Engineer: The target is an invasion associated locus B family protein from Paracoccus, possibly just one domain of it: MKKLGRISIWVMCIALPASSLVTPKAHAWELGKAADSAWTAESSDGIRLRFSCSRGTGRLSMMLTDLSKGADLSAPLASIEASESLMLTIQLPDGRTSRKPIASFNEQGSVAAEIPAGSFDLEAFANGQSLILEDVGTARALFRSGMKGTGAARLAFSERCGI

The starting design is a 91-residue minibinder: QQEEESAEILREMRELKRLLQRAFRRARGNARKRRRFNRYIRQLDYMMRFFREEIPRYGREGDDAQIEELRAYMRFFIRRLRAKVRELQQQ

Predicted structure:
């Protein structure tokens, strides 16, 4: 009963940028939260990587999208076949790395995956310095970013999804 | 027992690589098939190296759950690749 119809509106994202246009853009991963779900996303070089979860699923949903062509796979993603394997590498500040393979599939022109929470290194995600997602066959990077803000995303995944 | 299961996975991957190399040779005159078989060989080589590198690390850390999860992924990868090879051979 208490969970019905209540959605905390934490941030109504206003797309308009601040008037301080010469200031470098913050590179923190975006974060969205609802009562029983959360998502985080970052864009780099026209590619958006998004992770999301919902309470009770035990999984993270991944979506990799080429922003230059909407949901269609384009130049950096066009060579990925359905059922391709990707490698997620997170470099930690102390020099260690976390490497986890991800089975991906095509979802309406994007590269998607459903990752069991136990197969995703949530601690490395929270504490990492850089993140690379690469195509296994070519070792070509499909996405690279810093990881500012992923600590907050990790907390949200725990609080809202139970992972 | 864990070493035997990992060795079996690697043996299956090597057998699949030999199958791919034969399929590549049989595709003489078909540049598209030869490029696709070579792509599959590169994927397999990458995943064999990755598996060989990670198994000793998990073994030293005593993380049996992570080792078994990695093995499950490798078996899934092998199954999917075999299916892709069969489909390409029939074209």
């Amino acid at each position: 009963m208490k969970k019905l119809g209540r959605i905390s509106i934490w941030v109504m994202c206003i797309a308009l940028p601040a008037s301080s246009l010469v200031t470098p853009k913050a590179h923190a991963w975006e974060l969205g939260k609802a009562a029983d779900s959360a998502w985080t996303a970052e864009s780099s070089d026209g590619i958006r990587l998004r992770f999301s979860c919902s309470r009770g699923t035990g999984r993270l949903s991944m979506m990799l999208t080429d922003l230059s062509k909407g949901a269609d796979l384009s130049a950096p993603l066009a060579s990925i076949e359905a059922s391709e394997s990707l490698m997620l590498t997170i470099q930690l500040p102390d020099g260690r790395t976390s490497r986890k393979p991800i089975a991906s599939f095509n979802e309406q022109g994007s590269v998607a995956a459903e990752i069991p929470a136990g197969s995703f290194d949530l601690e490395a995600f929270a504490n990492g310095q850089s993140l690379i997602l690469e195509d296994v066959g070519t070792a070509r990077a499909l996405f690279r970013s810093g990881m500012k803000g992923t600590g907050a995303a990790r907390l949200a995944f725990s609080e809202r999804c139970g992972i | 027992q864990q070493e035997e299961e990992s060795a079996e996975i690697l043996r299956e991957m090597r057998e699949l690589k030999r199958l791919l190399q034969r399929a590549f040779r049989r595709a003489r005159g078909n540049a598209r098939k030869r490029r696709r078989f070579n792509r599959y060989i590169r994927q397999l080589d990458y995943m064999m190296r990755f598996f060989r590198e990670e198994i000793p690390r998990y073994g030293r850390e005593g993380d049996d759950a992570q080792i078994e999860e990695l093995r499950a992924y490798m078996r899934f990868f092998i199954r999917r690749l075999r299916a892709k090879v069969r489909e390409l051979q029939q074209q």

What does the site look like?

Analyst: It is mostly strands and loops. The target's Met87, Pro101, Ile102, Ala103 and Val136 offer nonpolar surface, bordered by its charged Glu81, Glu84, Arg99 and Lys100. The binder meets it with helices 2 and 3. Nothing here is measured: the structures and outcomes all come from a predictive model.

Engineer: Suppose we put asparagine in place of the binder's Met47. What happens to binding?

Analyst: Predicted binding drops sharply. Met47, on helix 2, lies against target Pro101 and Val136, and with asparagine the model finds no reliable pose. A short, polar amide is probably a poor cover for that greasy patch.

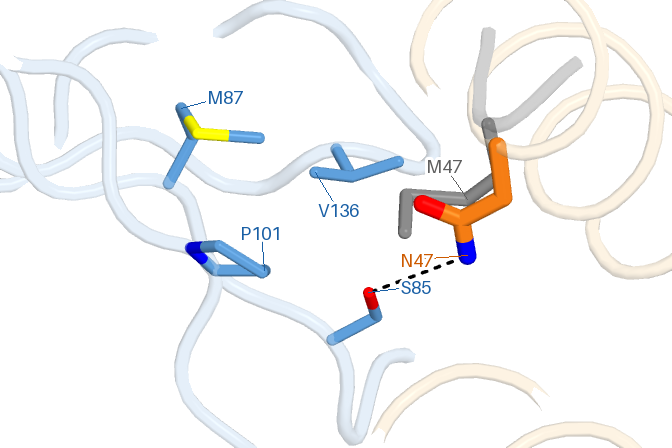
Asparagine in place of binder Met47 near target Met87, Pro101 and Val136, with the old side chain gray, the new one orange and target residues blue. Each close-up shows one of several predicted models, with close polar atoms joined by dashes; some don't hold up in repeat predictions, and the text doesn't count them.

Engineer: How does glutamate in place of each of the binder's Arg18, Gln43 and Gln89 change affinity?

Analyst: It probably raises it, and this candidate becomes the current lead. Positions 18 and 89 make no lasting target contact. On helix 2, Gln43 hydrogen-bonds to target Glu84 and touches target Val136. Glu43 keeps the Val136 contact, rests against target Ser83 and Glu84, and bonds to the latter's backbone, whose NH can suit a carboxylate even on an acidic residue. Binder Arg42 also gains a bond to the backbone of target Gly137. The three edits share the credit.

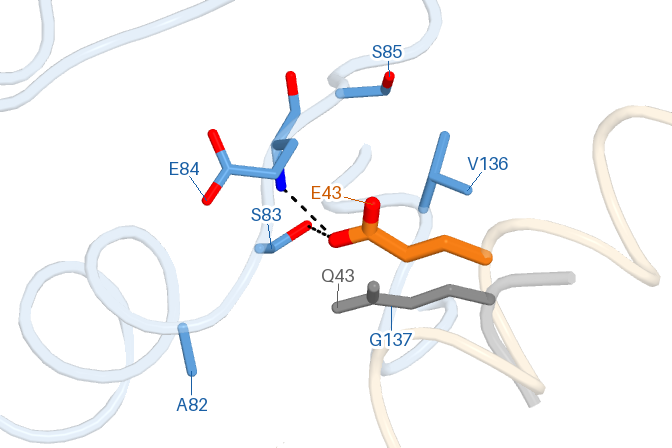
Glutamate in place of binder Gln43, beside target Ser83, Glu84 and Val136.

Engineer: With those three glutamates kept, how does isoleucine in place of binder Arg80 stack up against the current lead?

Analyst: Far behind it, by prediction. From helix 3, Arg80 forms a salt bridge with target Glu84 and hydrogen-bonds to the backbone of target Glu84 and Ser104. Isoleucine only grazes Glu84, and the binder's Glu43 loses that residue too. Reach and positive charge both seem to matter here.

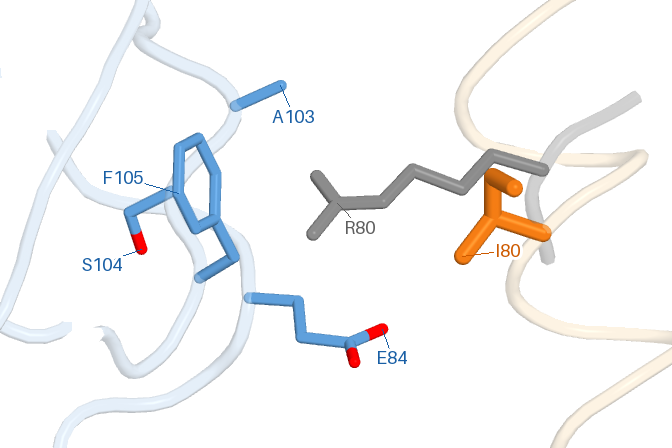
Isoleucine in place of binder Arg80, near target Glu84, Ala103 and Ser104.

Engineer: Take lysine in place of Arg57, glutamine in place of Glu69, and leucine in place of both Phe77 and Lys84 on the binder. Does that help or hurt?

Analyst: It is predicted to hurt badly. Positions 57 and 77 only skim the target either way. Gln69 lacks the hydrogen bond to target Ser119, and Leu84 trades a salt bridge with target Glu84 for contact with target Ser83. Binder Glu43 now sits close to the like charge of target Glu84. Repulsion may contribute, though no single edit can be blamed.

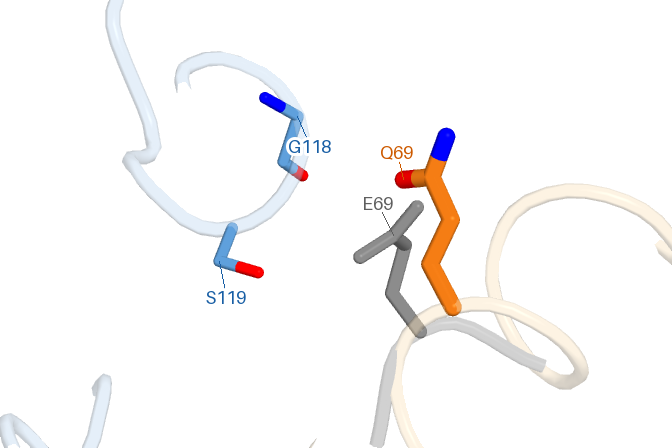
Glutamine in place of binder Glu69, near target Gly118 and Ser119.

Engineer: Is the binder stronger with tyrosine in place of Arg36, aspartate in place of Glu53 and glutamate in place of Lys84?

Analyst: No, it is modelled as much weaker. Tyr36 gains a hydrogen bond to target Glu81, but the shorter Asp53 drops the salt bridge to target Arg99. The binder's new Glu84 bonds to target Ser83 and no longer pairs with target Glu84. The new bonds apparently fail to repay two lost charge pairs.

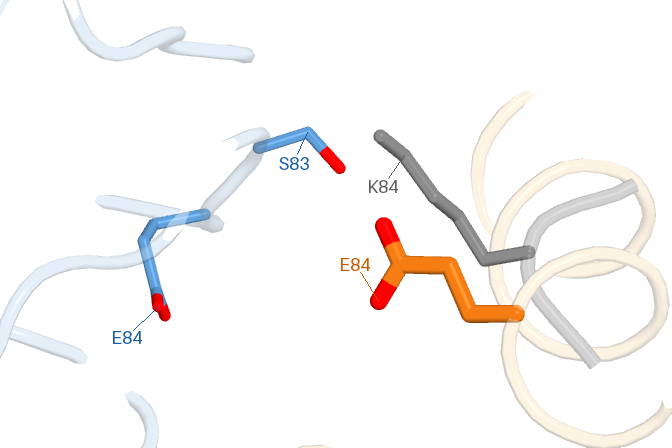
Glutamate in place of binder Lys84, near target Ser83 and Glu84.

Engineer: Say we introduce glutamate in place of binder Tyr46. What happens?

Analyst: Computed binding falls steeply. This helix 2 tyrosine has two jobs, packing against target Met87 and Val136 while hydrogen-bonding to target Arg99 and Glu134. Glutamate keeps only the Val136 contact. It likely misses the ring's bulk, and its charge may sit poorly near target Glu134.

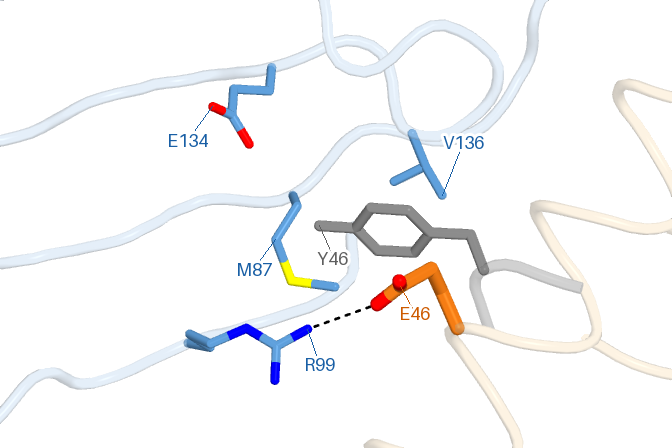
Glutamate in place of binder Tyr46, among target Met87, Arg99, Glu134 and Val136.

Engineer: What do methionine in place of both Arg36 and Arg80, proline in place of Glu43 and leucine in place of Phe50 do to the binder's affinity?

Analyst: They probably lower it greatly, and no dependable pose emerges. Phe50 normally covers target Met87, Arg99 and Pro101, and leucine offers less surface. Met80 cannot form a salt bridge, and proline may distort helix 2. Any of these could contribute.

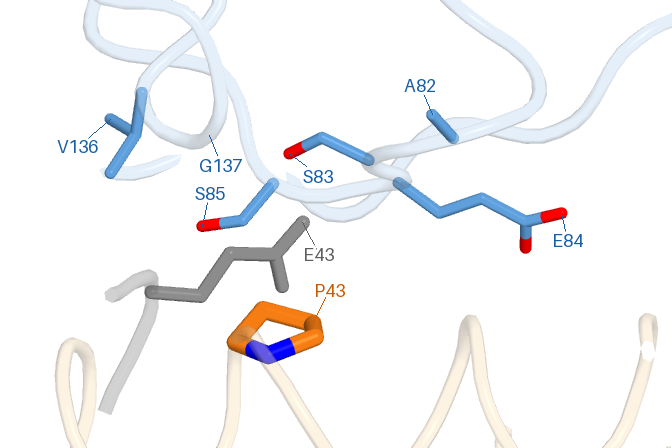
Proline in place of binder Glu43, beside target Ser83, Glu84 and Val136.

Engineer: How does a binder with glutamine in place of Glu69, alanine in place of Phe76 and isoleucine in place of Phe77 compare with the current lead?

Analyst: Behind it, in the model. All three sit on helix 3. Gln69 only brushes target Gly118 and Ser119, Ala76 loses phenylalanine's contact with target Ala103, and position 77 stays marginal. Thinner packing is a plausible cause, but it is not tested alone.

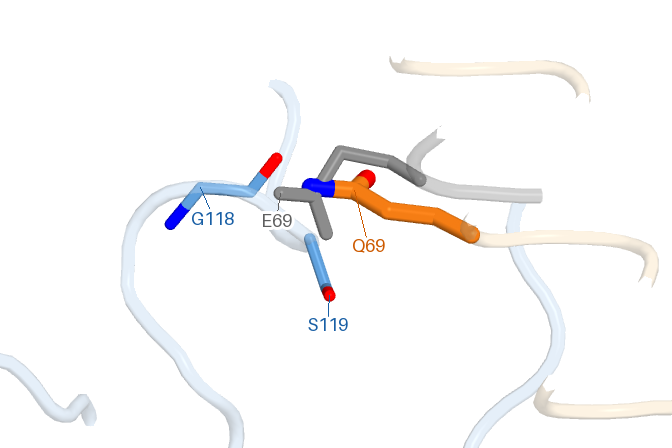
Glutamine in place of binder Glu69, with target Gly118 and Ser119.

Engineer: Does lysine in place of binder Arg36 help or hurt?

Analyst: Neither, as predicted, so the current lead stays. Arg36, on helix 2, hardly reaches target Ala82, and lysine keeps the charge with no regular contact. Binder Glu43 lets go of target Glu84 here too, so that loss alone is unlikely to explain the earlier declines.

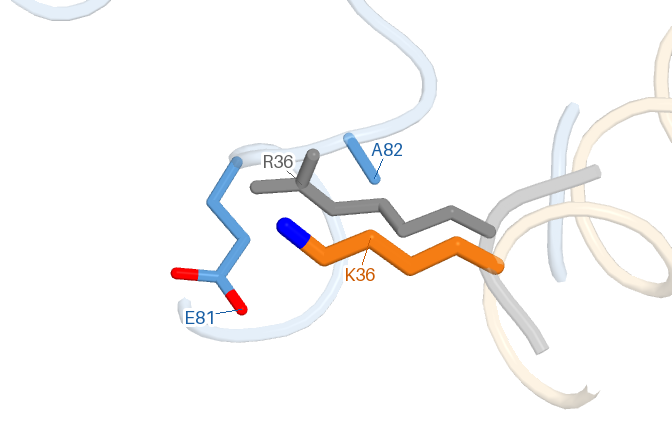
Lysine in place of binder Arg36, near target Glu81 and Ala82.

Engineer: Does phenylalanine in place of binder Tyr73 give stronger binding?

Analyst: Yes, the prediction is stronger, and this becomes the current lead. Tyr73, on helix 3, hydrogen-bonds to target Ser85 and the backbone of target Ala103. Phenylalanine gives up both bonds but packs against target Ala103 as well as Pro101 and Ile102, while binder Leu70 settles onto target Pro101. Burying a hydroxyl means stripping away its water, and these bonds may not cover that cost.

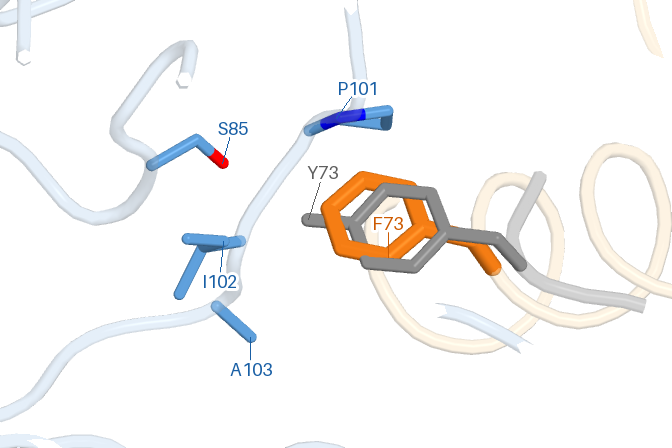
Phenylalanine in place of binder Tyr73, by target Ser85, Pro101, Ile102 and Ala103.

Engineer: From there, suppose the binder gets methionine in place of Tyr46, lysine in place of Glu54 and tryptophan in place of Phe73. What happens to binding?

Analyst: It is expected to fall a long way, with no trustworthy pose. Glu54 has no stable target contact to lose. Methionine lacks the hydroxyl that bonds to target Arg99 and Glu134, and tryptophan may be too large beside target Pro101, though the effects cannot be separated.

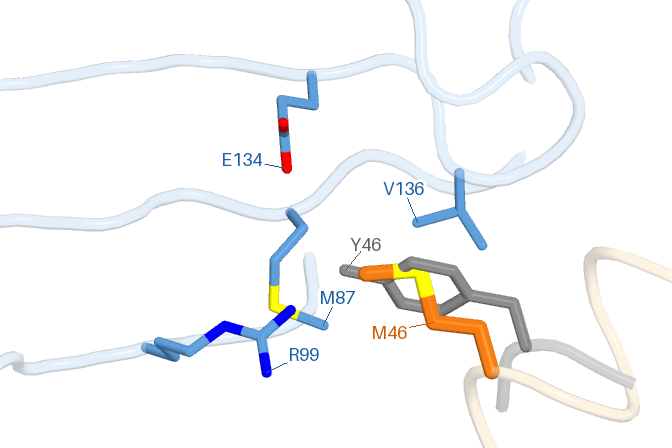
Methionine in place of binder Tyr46, among target Met87, Arg99, Glu134 and Val136.

Engineer: How does affinity change with tryptophan in place of both Tyr46 and Gln66, and valine in place of Phe50, on the binder?

Analyst: It probably drops a great deal, and the model cannot place this candidate with confidence. The edits reshape two neighboring rings over target Met87 and remove the amide that bonds to target Lys100. Extra bulk at one position evidently need not make up for less at another.

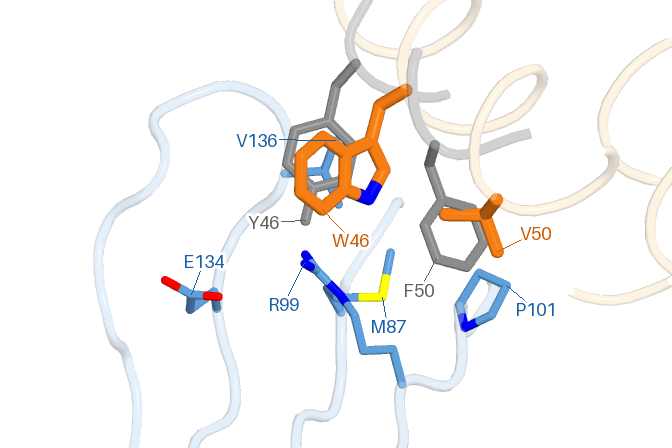
Tryptophan in place of binder Tyr46 and valine in place of binder Phe50, near target Met87, Arg99, Pro101 and Val136.

Engineer: Where does a binder with leucine in place of Phe24, valine in place of Leu44, isoleucine in place of Tyr58 and aspartate in place of Glu69 stand against the current lead?

Analyst: Ahead of it in the prediction, so all four edits carry forward. Positions 24 and 44 stay away from the target. Ile58 loses a hydrogen bond to target Lys100, and Asp69 loses one to target Ser119, while binder Leu81 gains contact with target Glu84. These contacts do not really explain the gain.

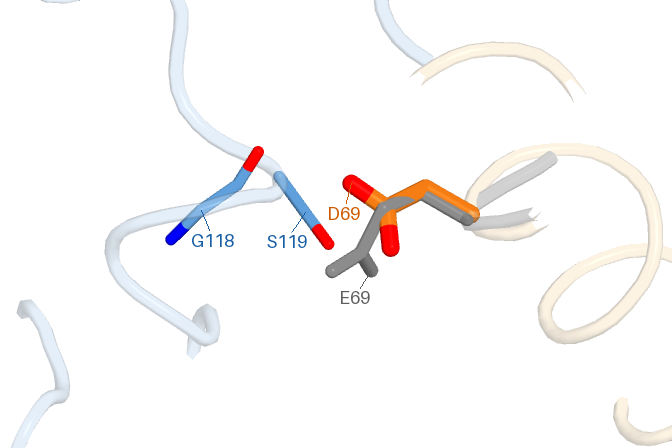
Aspartate in place of binder Glu69, near target Gly118 and Ser119.

Engineer: Do glutamine in place of Arg42, leucine in place of Glu43 and methionine in place of Asp69 help or hurt the binder?

Analyst: They hurt heavily in the model, leaving no convincing pose. Arg42 bonds to the backbone of target Gly137, and Glu43 to that of target Glu84 and Ser85. Glutamine has less reach and leucine's side chain cannot hydrogen-bond, so those anchors are likelier causes than the loosely engaged position 69.

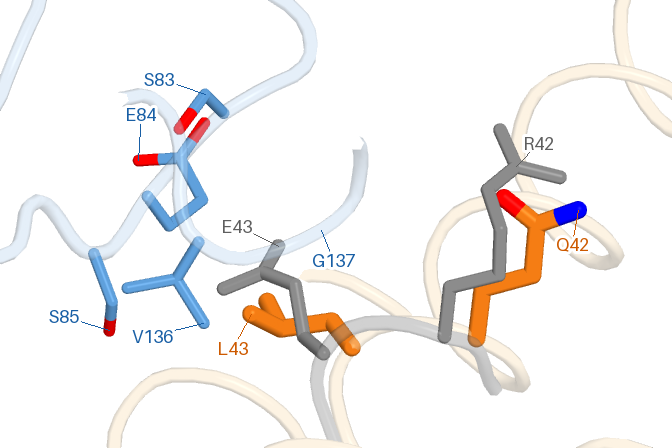
Leucine in place of binder Glu43 and glutamine in place of binder Arg42, near target Glu84, Ser85 and Gly137.

Engineer: Is the binder stronger with tyrosine in place of both Glu43 and Leu70, histidine in place of Tyr46 and glutamine in place of Phe50?

Analyst: No, it is predicted to be far weaker, and its pose is uncertain. Leu70 only edges target Pro101, but the other three all contact target Met87 or Val136. Losing the carboxylate and putting smaller, more polar groups on that surface probably undermines helix 2's hold.

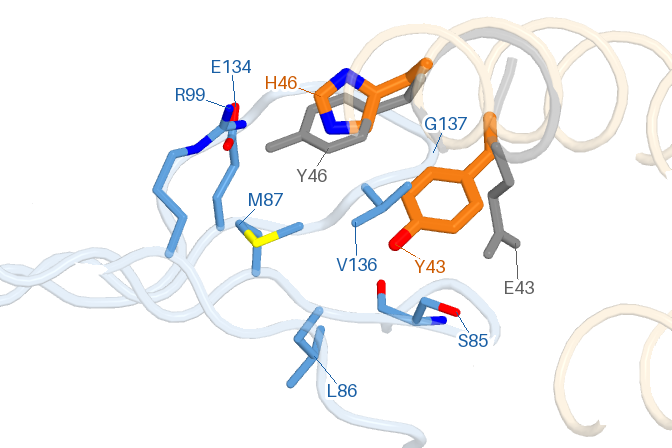
Tyrosine in place of binder Glu43 and histidine in place of binder Tyr46, laid onto the earlier design's pose near target Ser85, Met87, Glu134 and Val136.

Engineer: Which design comes out best overall?

Analyst: The one carrying Glu18, Leu24, Glu43, Val44, Ile58, Asp69, Phe73 and Glu89. It has a confidently modelled interface and is predicted to bind far better than the start: QQEEESAEILREMRELKELLQRALRRARGNARKRRRFNRYIREVDYMMRFFREEIPRIGREGDDAQIEDLRAFMRFFIRRLRAKVRELEQQ

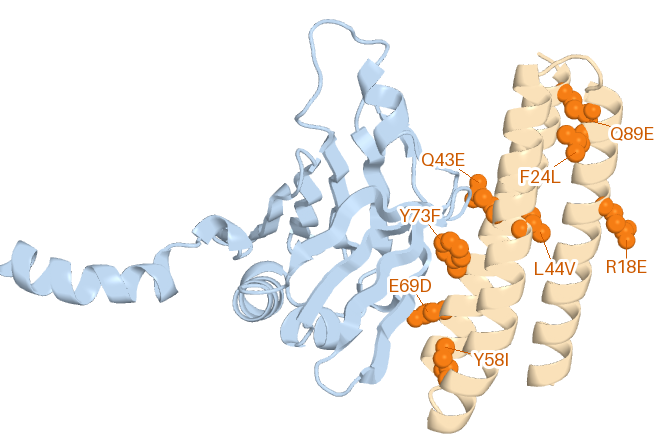
The final complex, with the target pale blue, the binder pale orange and side chains that differ from the start as orange spheres.

Engineer: So what does this target want from a binder?

Analyst: The predictions favor a nonpolar center, with binder Met47, Phe50, Phe73 and Phe76 covering the target's Met87, Val136 and Pro101 to Ala103. Position 73 does better without a hydroxyl, while binder Tyr46 appears to use both its ring and its hydroxyl.

Around that, they favor long, charged binder side chains: Arg80 and Lys84 against target Glu84, Glu53 against target Arg99, and Arg42 and Glu43 on the target's backbone. The single-edit evidence is for binder positions 46, 47, 73 and 80, with the rest inferred from combined edits. Binder position 36 accepts lysine, and the hydrogen bonds from positions 58 and 69 look dispensable. The predictions argue against polar side chains on the nonpolar patch, replacing Tyr46, and removing the positive charges that face target Glu84.